The starting design is a 68-residue minibinder that rests its first two helices against the chi subunit of DNA polymerase III from Moraxellaceae. Every structure and outcome here is computed by a predictive model, and real binding may differ.

The target: MADVGFYLIQSQIRQLDLACRICRKSIQTSQQPLLVKFDDINALQQFDALLWQFDASSFIAHDVDDLNSPICLSLTLPEQFDGDCLNLGQELVDPQRFLRVLEIIENTEAAKVTGRERFKAYRALGIEPVTHQV

The starting binder: MSLEFLEKGVKRAPNPEQKIKVLRYLAEWLKARGKSEDETYDTVAELMLKNLGSTKGAEQLVRDVFNQ

A model of the two together, with the target as the first chain:
């Protein structure tokens, strides 16, 4: 059964910094790989650069479009993936393709509006998302 | 995660500082899999030479990992 989690940012943390923390935690605790989905190559390249430098002392193991990587950055979704998806794109991710889908909602009015719509969309698919306040 | 993935990571790393960070991770990974300090040095030094043009610092890097 698919699982959906929402990270609701209520502090000053930036979306991409939270995403880096999620990737690091996934490496530290993970029994599953994590795919991070982007809409465009510039966003992917920006995040790739952030992951290289996010932890001064440790390599956050990642690669682009390598589904065997612990953290896989991609512009596309595989048809099936035995791992989690962190959705940094604008489109809804089919939760049946993953073990778990993670969404990040920024602390802005615009992001909250789209976040509520996305939350409702997952519920329309029969999924009750779990929320985390950050 | 495999040795091949980590070797690719050393090559992909965007600058020398990040390459050293991957090499340290690789050394720790090899130690966790039961490799000796000498075996680990051989692997790290080879990759350092290939990707950085020198083995300078490889011995100290590996020694630091094995003395943790």
């Amino acid at each position: 059964m698919a699982d959906v989690g929402f990270y609701l940012i209520q502090s000053q943390i930036r979306q991409l910094d939270l995403a880096c923390r999620i990737c690091r935690k996934s490496i530290q605790t993970s029994q599953q790989p994590l795919l991070v989905k982007f809409d465009d190559i510039n966003a992917l390249q920006q995040f790739d650069a952030l992951l290289w430098q996010f932890d001064a002392s440790s390599f956050i193991a990642h690669d682009v479009d390598d589904l065997n990587s612990p953290i896989c950055l991609s512009l596309t979704l595989p048809e099936q993936f035995d791992g989690d998806c962190l959705n940094l794109g604008q489109e809804l991710v089919d939760p049946q393709r993953f073990l778990r889908v993670l969404e990040i909602i920024e602390n802005t009015e615009a992001a909250k509006v789209t976040g509520r719509e996305r939350f409702k969309a997952y519920r329309a698919l029969g999924i009750e998302p779990v929320t985390h306040q950050v | 995660m495999s040795l091949e993935f980590l070797e690719k990571g050393v090559k992909r790393a965007p600058n020398p500082e990040q390459k050293i960070k991957v090499l340290r991770y690789l050394a720790e990974w090899l130690k966790a899999r039961g490799k000796s300090e000498d075996e680990t040095y051989d692997t790290v030094a080879e990759l350092m030479l290939k990707n950085l043009g020198s083995t300078k610092g490889a011995e100290q890097l590996v020694r630091d990992v094995f003395n943790q």

The binder's R12, A13, P14, Q18 and V22 gather around the target's W52, while V22 and Y25 meet the target's F59. The binder's F5 lies along target residues 61–63 and 69–70, K8 and R12 form salt bridges with the target's D63, and K21 reaches the target loop at D55–S58. Below, substitutions are always in the binder, and the partners they touch belong to the target.

Problem. Does combining R12Y, K21L and V22T improve predicted binding, or is it a liability?

Solution. It's a severe liability, and the variant cannot be placed reliably. Tyrosine lacks R12's charge for D63, leucine lacks K21's hydrogen bond donor for the D55 backbone, and threonine brings a hydroxyl toward W52 and F59. Any of these could be responsible.

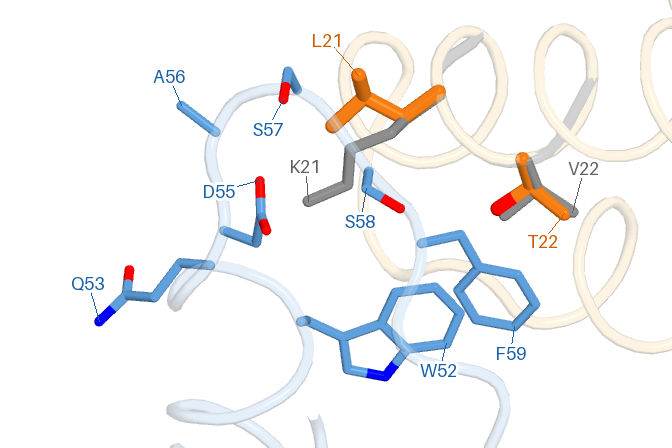
K21L and V22T laid onto the earlier pose, with old side chains gray, new ones orange, and target residues including W52, D55 and F59 blue. These views use one predicted model apiece and draw its polar contacts as dashes; the description keeps to bonds found in a majority of the models.

Problem. True or false: compared with the starting design, F5W with Y25F and S54T changes predicted binding very little.

Solution. False; predicted binding improves, and all three carry forward. The larger W5 adds contact with F59 and a hydrogen bond to S69, though position 5 leaves D63. F25 meets F59 as tyrosine did, and the binder's loop position 54 stays clear of the target. K8 loses its D63 salt bridge and R12 its W52 contact. Tryptophan is the plausible source of the gain, but it isn't tested alone.

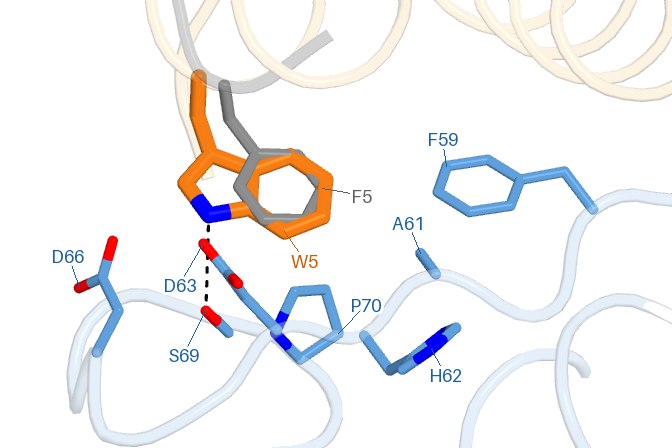
F5W beside the target's F59, A61, H62, S69 and P70.

Problem. Do Q18L and V22Y, both in helix 2, hurt predicted binding?

Solution. Yes, badly, leaving no dependable pose. Q18 touches W52 and hydrogen-bonds to its backbone, which a leucine side chain cannot do. Tyrosine may also be too large for valine's place against W52 and F59.

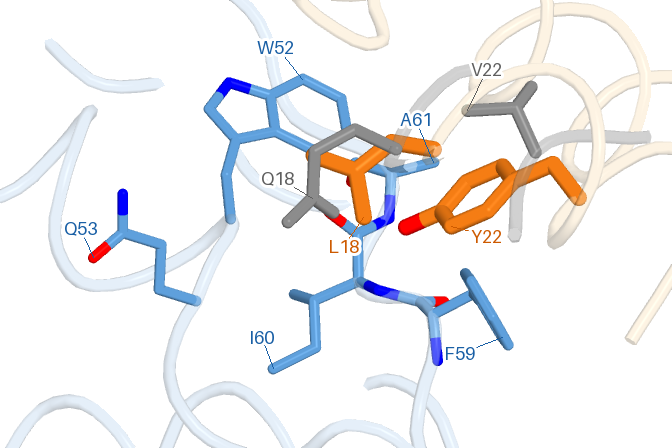
V22Y and Q18L near the target's W52 and F59.

Problem. Good or bad for predicted binding: G9V, in helix 1?

Solution. Good, and it joins the best design so far. Glycine only grazes W52, whereas valine rests against W52 and F59, probably filling a hydrophobic gap. W5 now reaches D63, and K8 forms salt bridges with D63 and D66. The gain comes despite lost hydrogen bonds from R12 and K21 to the target backbone.

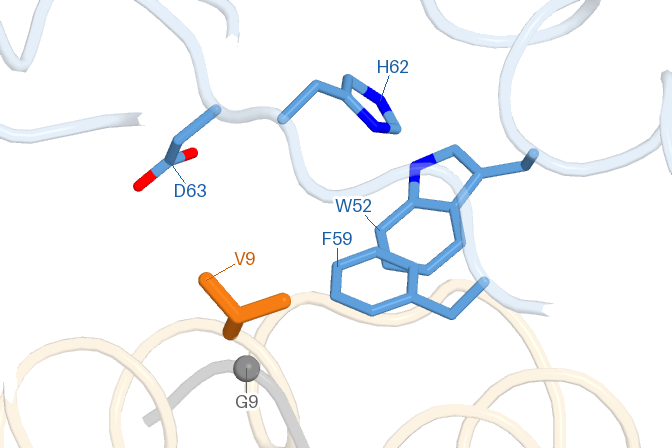
G9V beside the target's W52 and F59.

Problem. Are W5H, Q18M and V22F together expected to improve binding, or are they a liability?

Solution. They're a major liability, and the model finds no convincing placement. Histidine offers less surface than W5 spreads between F59 and P70, methionine cannot supply Q18's hydrogen bond, and phenylalanine may crowd W52 and F59. Their shares of the damage are unknown.

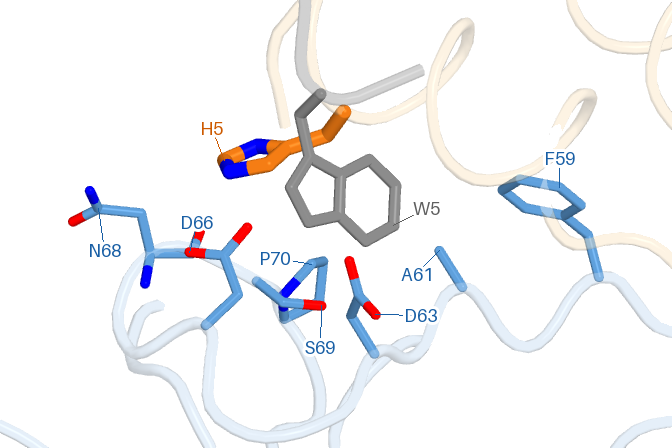
W5H near the target's F59, A61, S69 and P70.

Problem. True or false: compared with the best design so far, L6F with V9T in helix 1 changes predicted binding very little.

Solution. False; predicted binding deteriorates. Neither residue at position 6 has a lasting target contact. T9 keeps F59 but loses W52, and W5 slips from D63 and P70, although R12 gains a hydrogen bond to H62. Threonine is about valine's size, so its polarity may be what suits this spot poorly.

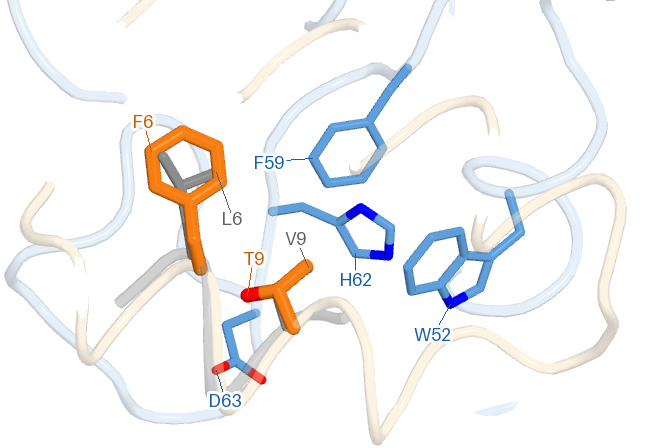
V9T and L6F with the target's W52, F59, H62 and D63.

Problem. Does K8F, in helix 1, hurt predicted binding?

Solution. Yes, it hurts greatly, and the binder's position becomes uncertain. K8 pairs with D63 and D66, and a neutral ring cannot form salt bridges. This lone substitution suggests that the acidic patch needs a positive partner here.

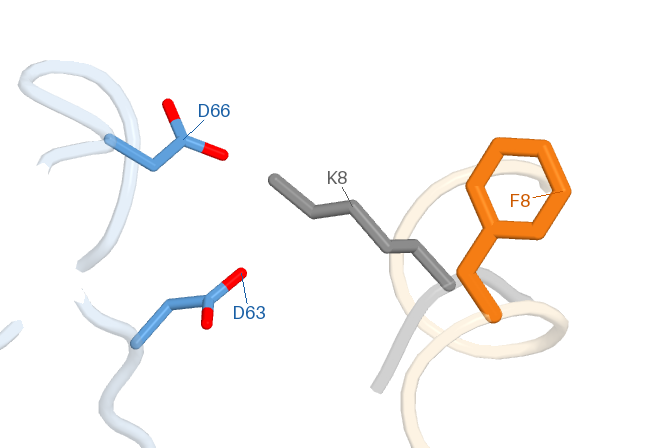
K8F near the target's D63 and D66.

Problem. Good or bad for predicted binding: K8N with the loop substitution A13D?

Solution. Very bad, with no trustworthy pose. Asparagine is polar, but shorter than lysine and uncharged, so the salt bridges to D63 and D66 cannot survive. Aspartate also puts a charge where alanine touches the W52 ring. Either could be costly.

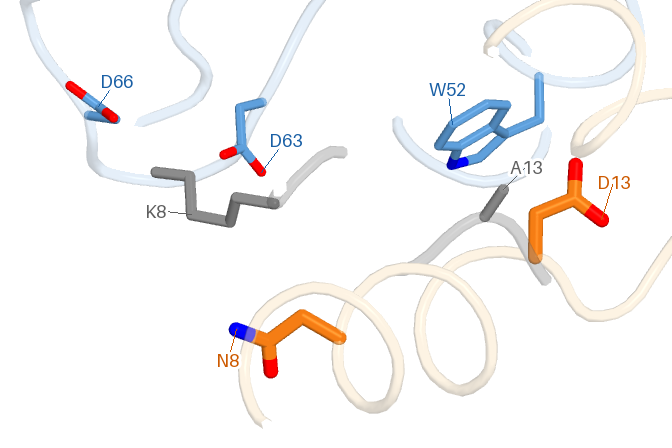
K8N and A13D laid onto the earlier pose, near the target's W52, D63 and D66.

Problem. Does pairing M1V with K21I improve predicted binding, or is it a liability?

Solution. It's a large liability. V1 still touches P70, as methionine did. In helix 2, I21 contacts S58 and F59 but gives up lysine's hydrogen bonds to the backbone of D55 and A56. Those exposed backbone groups probably favor a donor, though M1V may contribute.

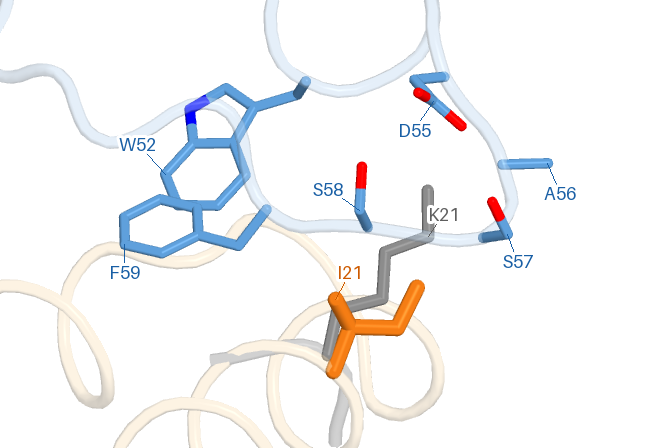
K21I beside the target's D55, A56, S58 and F59.

Problem. True or false: K8L, A13L and F25E together change predicted binding very little.

Solution. False; it deteriorates sharply, and no reliable pose emerges. Position 8 again loses its charge, position 13 gains bulk beside W52, and glutamate replaces a ring lying against F59 and A61. Given K8F, losing lysine might be enough by itself.

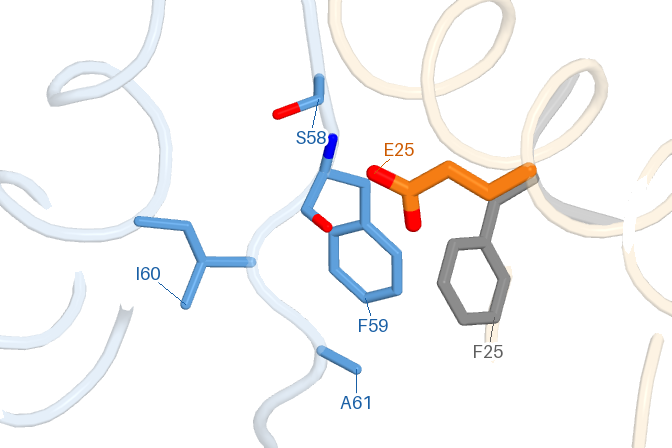
F25E laid onto the earlier pose, near the target's F59 and A61.

Problem. Does P14L, in the loop between helices 1 and 2, hurt predicted binding?

Solution. Yes, considerably. Proline rests against W52, but leucine makes no lasting target contact. A new hydrogen bond from W5 to D66 and contact between K21 and F59 don't compensate. Proline's rigid ring may both fit the tryptophan and hold the loop in shape.

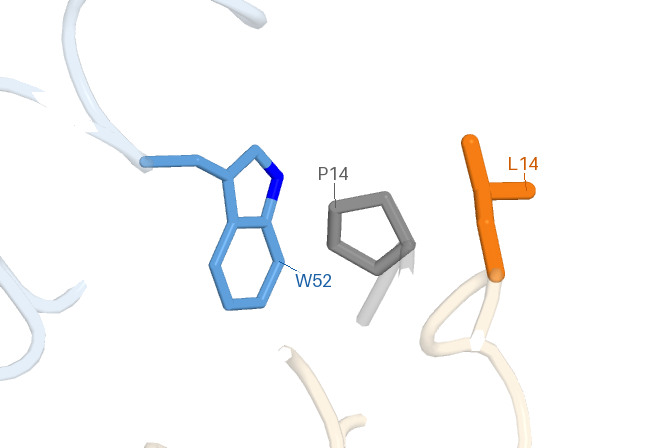
P14L near the target's W52.

Problem. Good or bad for predicted binding: K8E, Q18N and F25L?

Solution. Very bad; the model cannot settle on a placement. Glutamate should repel D63 and D66, making it the leading suspect. Yet the variant also shortens the amide beside W52 and removes the ring against F59 and A61, so no substitution can be judged separately.

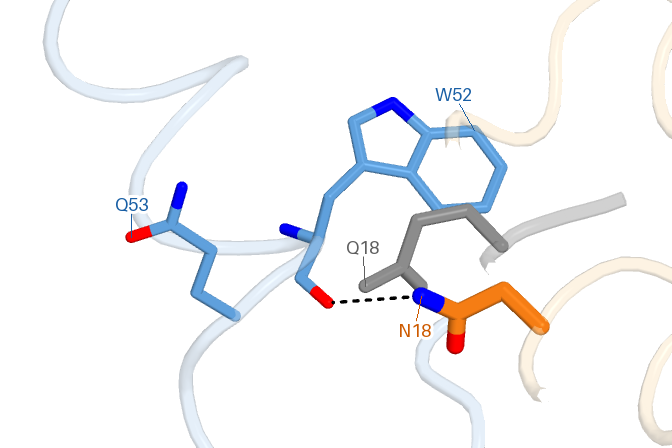
Q18N near the target's W52 and Q53.

Problem. Is restoring tyrosine with F25Y expected to improve binding, or is it a liability?

Solution. Neither; it's about neutral, and F25 stays. Both rings contact F59 and A61, while V9 picks up D63. The hydroxyl seems to matter little, which also suggests that Y25F contributed little to the earlier gain.

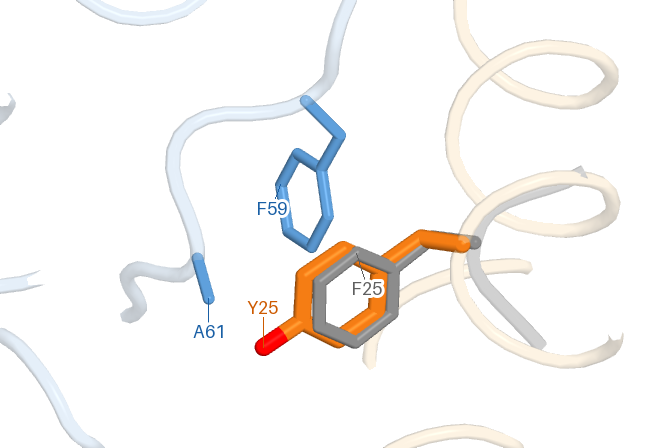
F25Y beside the target's F59 and A61.

Problem. True or false: R12F with A13S changes predicted binding very little.

Solution. False; it deteriorates steeply, leaving the pose uncertain. In the best design so far, R12 touches W52 and forms salt bridges with D48 and D63. Phenylalanine cannot replace that charge, which probably matters more than the hydroxyl added at position 13, though the two aren't separated.

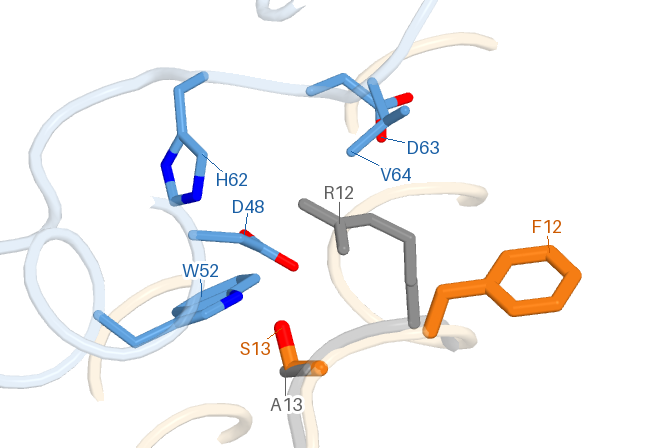
R12F and A13S laid onto the earlier pose, near the target's D48, W52 and D63.

Problem. Do A13S and Q18N together hurt predicted binding?

Solution. Yes, they hurt it. Both new residues still touch W52, but N18 lacks glutamine's hydrogen bond to its backbone, while K21 gains one there. Serine may be too polar for the ring, but this pair cannot settle which substitution is at fault.

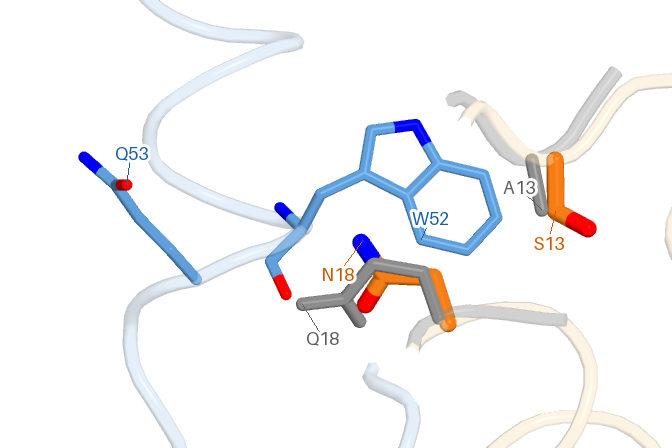
Q18N and A13S near the target's W52 and Q53.

Problem. Good or bad for predicted binding: V9Y, A13V and V22M?

Solution. Very bad, with no credible placement. All three enlarge small side chains that touch W52, and V9 and V22 also meet F59. Crowding is a reasonable inference, though it can't be pinned on one position.

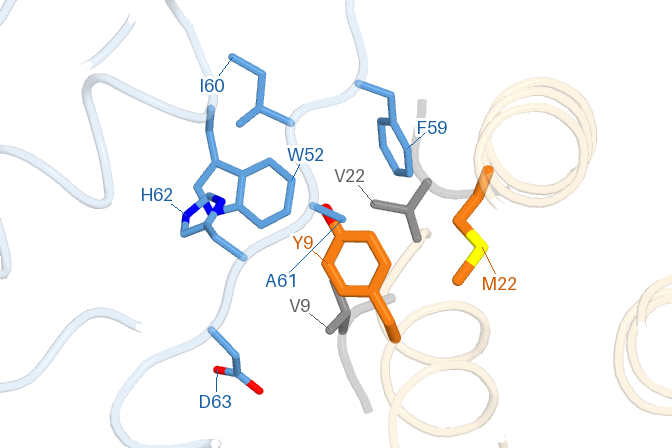
V9Y and V22M near the target's W52 and F59.

Problem. Does combining L6F with Q18N improve predicted binding, or is it a liability?

Solution. It improves predicted binding, and both are kept. F6 has no lasting target contact, and N18 touches W52 without glutamine's hydrogen bond. V9 trades W52 for D63, and K21 gains F59. These contacts don't readily explain the gain. Each substitution appeared earlier in a losing pair, which casts suspicion on V9T and A13S, though context may matter.

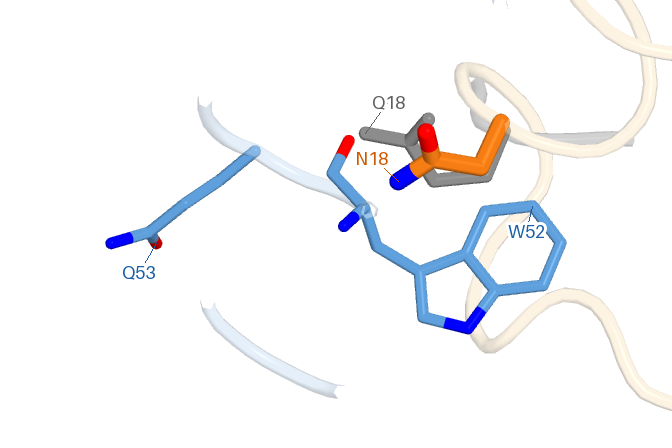
Q18N beside the target's W52 and Q53.

This variant is the best overall. It carries F5W, L6F, G9V, Q18N, Y25F and S54T, has a confidently modelled interface, and is predicted to bind far better than the start.

The final binder: MSLEWFEKVVKRAPNPENKIKVLRFLAEWLKARGKSEDETYDTVAELMLKNLGTTKGAEQLVRDVFNQ

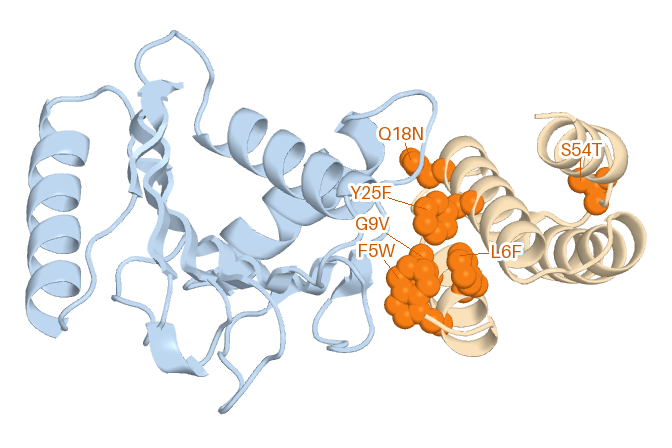
The whole final complex, with the target pale blue, the binder pale orange, and side chains that differ from the start as orange spheres.

What does this target want? The predictions favor close, compact packing around its W52 and F59, supplied by the binder's V9, A13, P14 and V22. Valine beats glycine at position 9, and proline is far preferable to leucine at 14. They also favor a broad aromatic such as tryptophan at 5, and either phenylalanine or tyrosine at 25. Position 18 accommodates a small amide beside W52, without needing a hydrogen bond.

Around that core, the predictions favor positive side chains: K8 for the target's D63 and D66, R12 for its D48 and D63, and K21 as a donor to the backbone around D55. Avoid removing these charges, and be wary of added bulk at 9, 13 and 22 or polarity at 9 and 13. The evidence is firmest for positions 8, 9 and 14, where single substitutions change the outcome; most of the rest is inferred from combinations.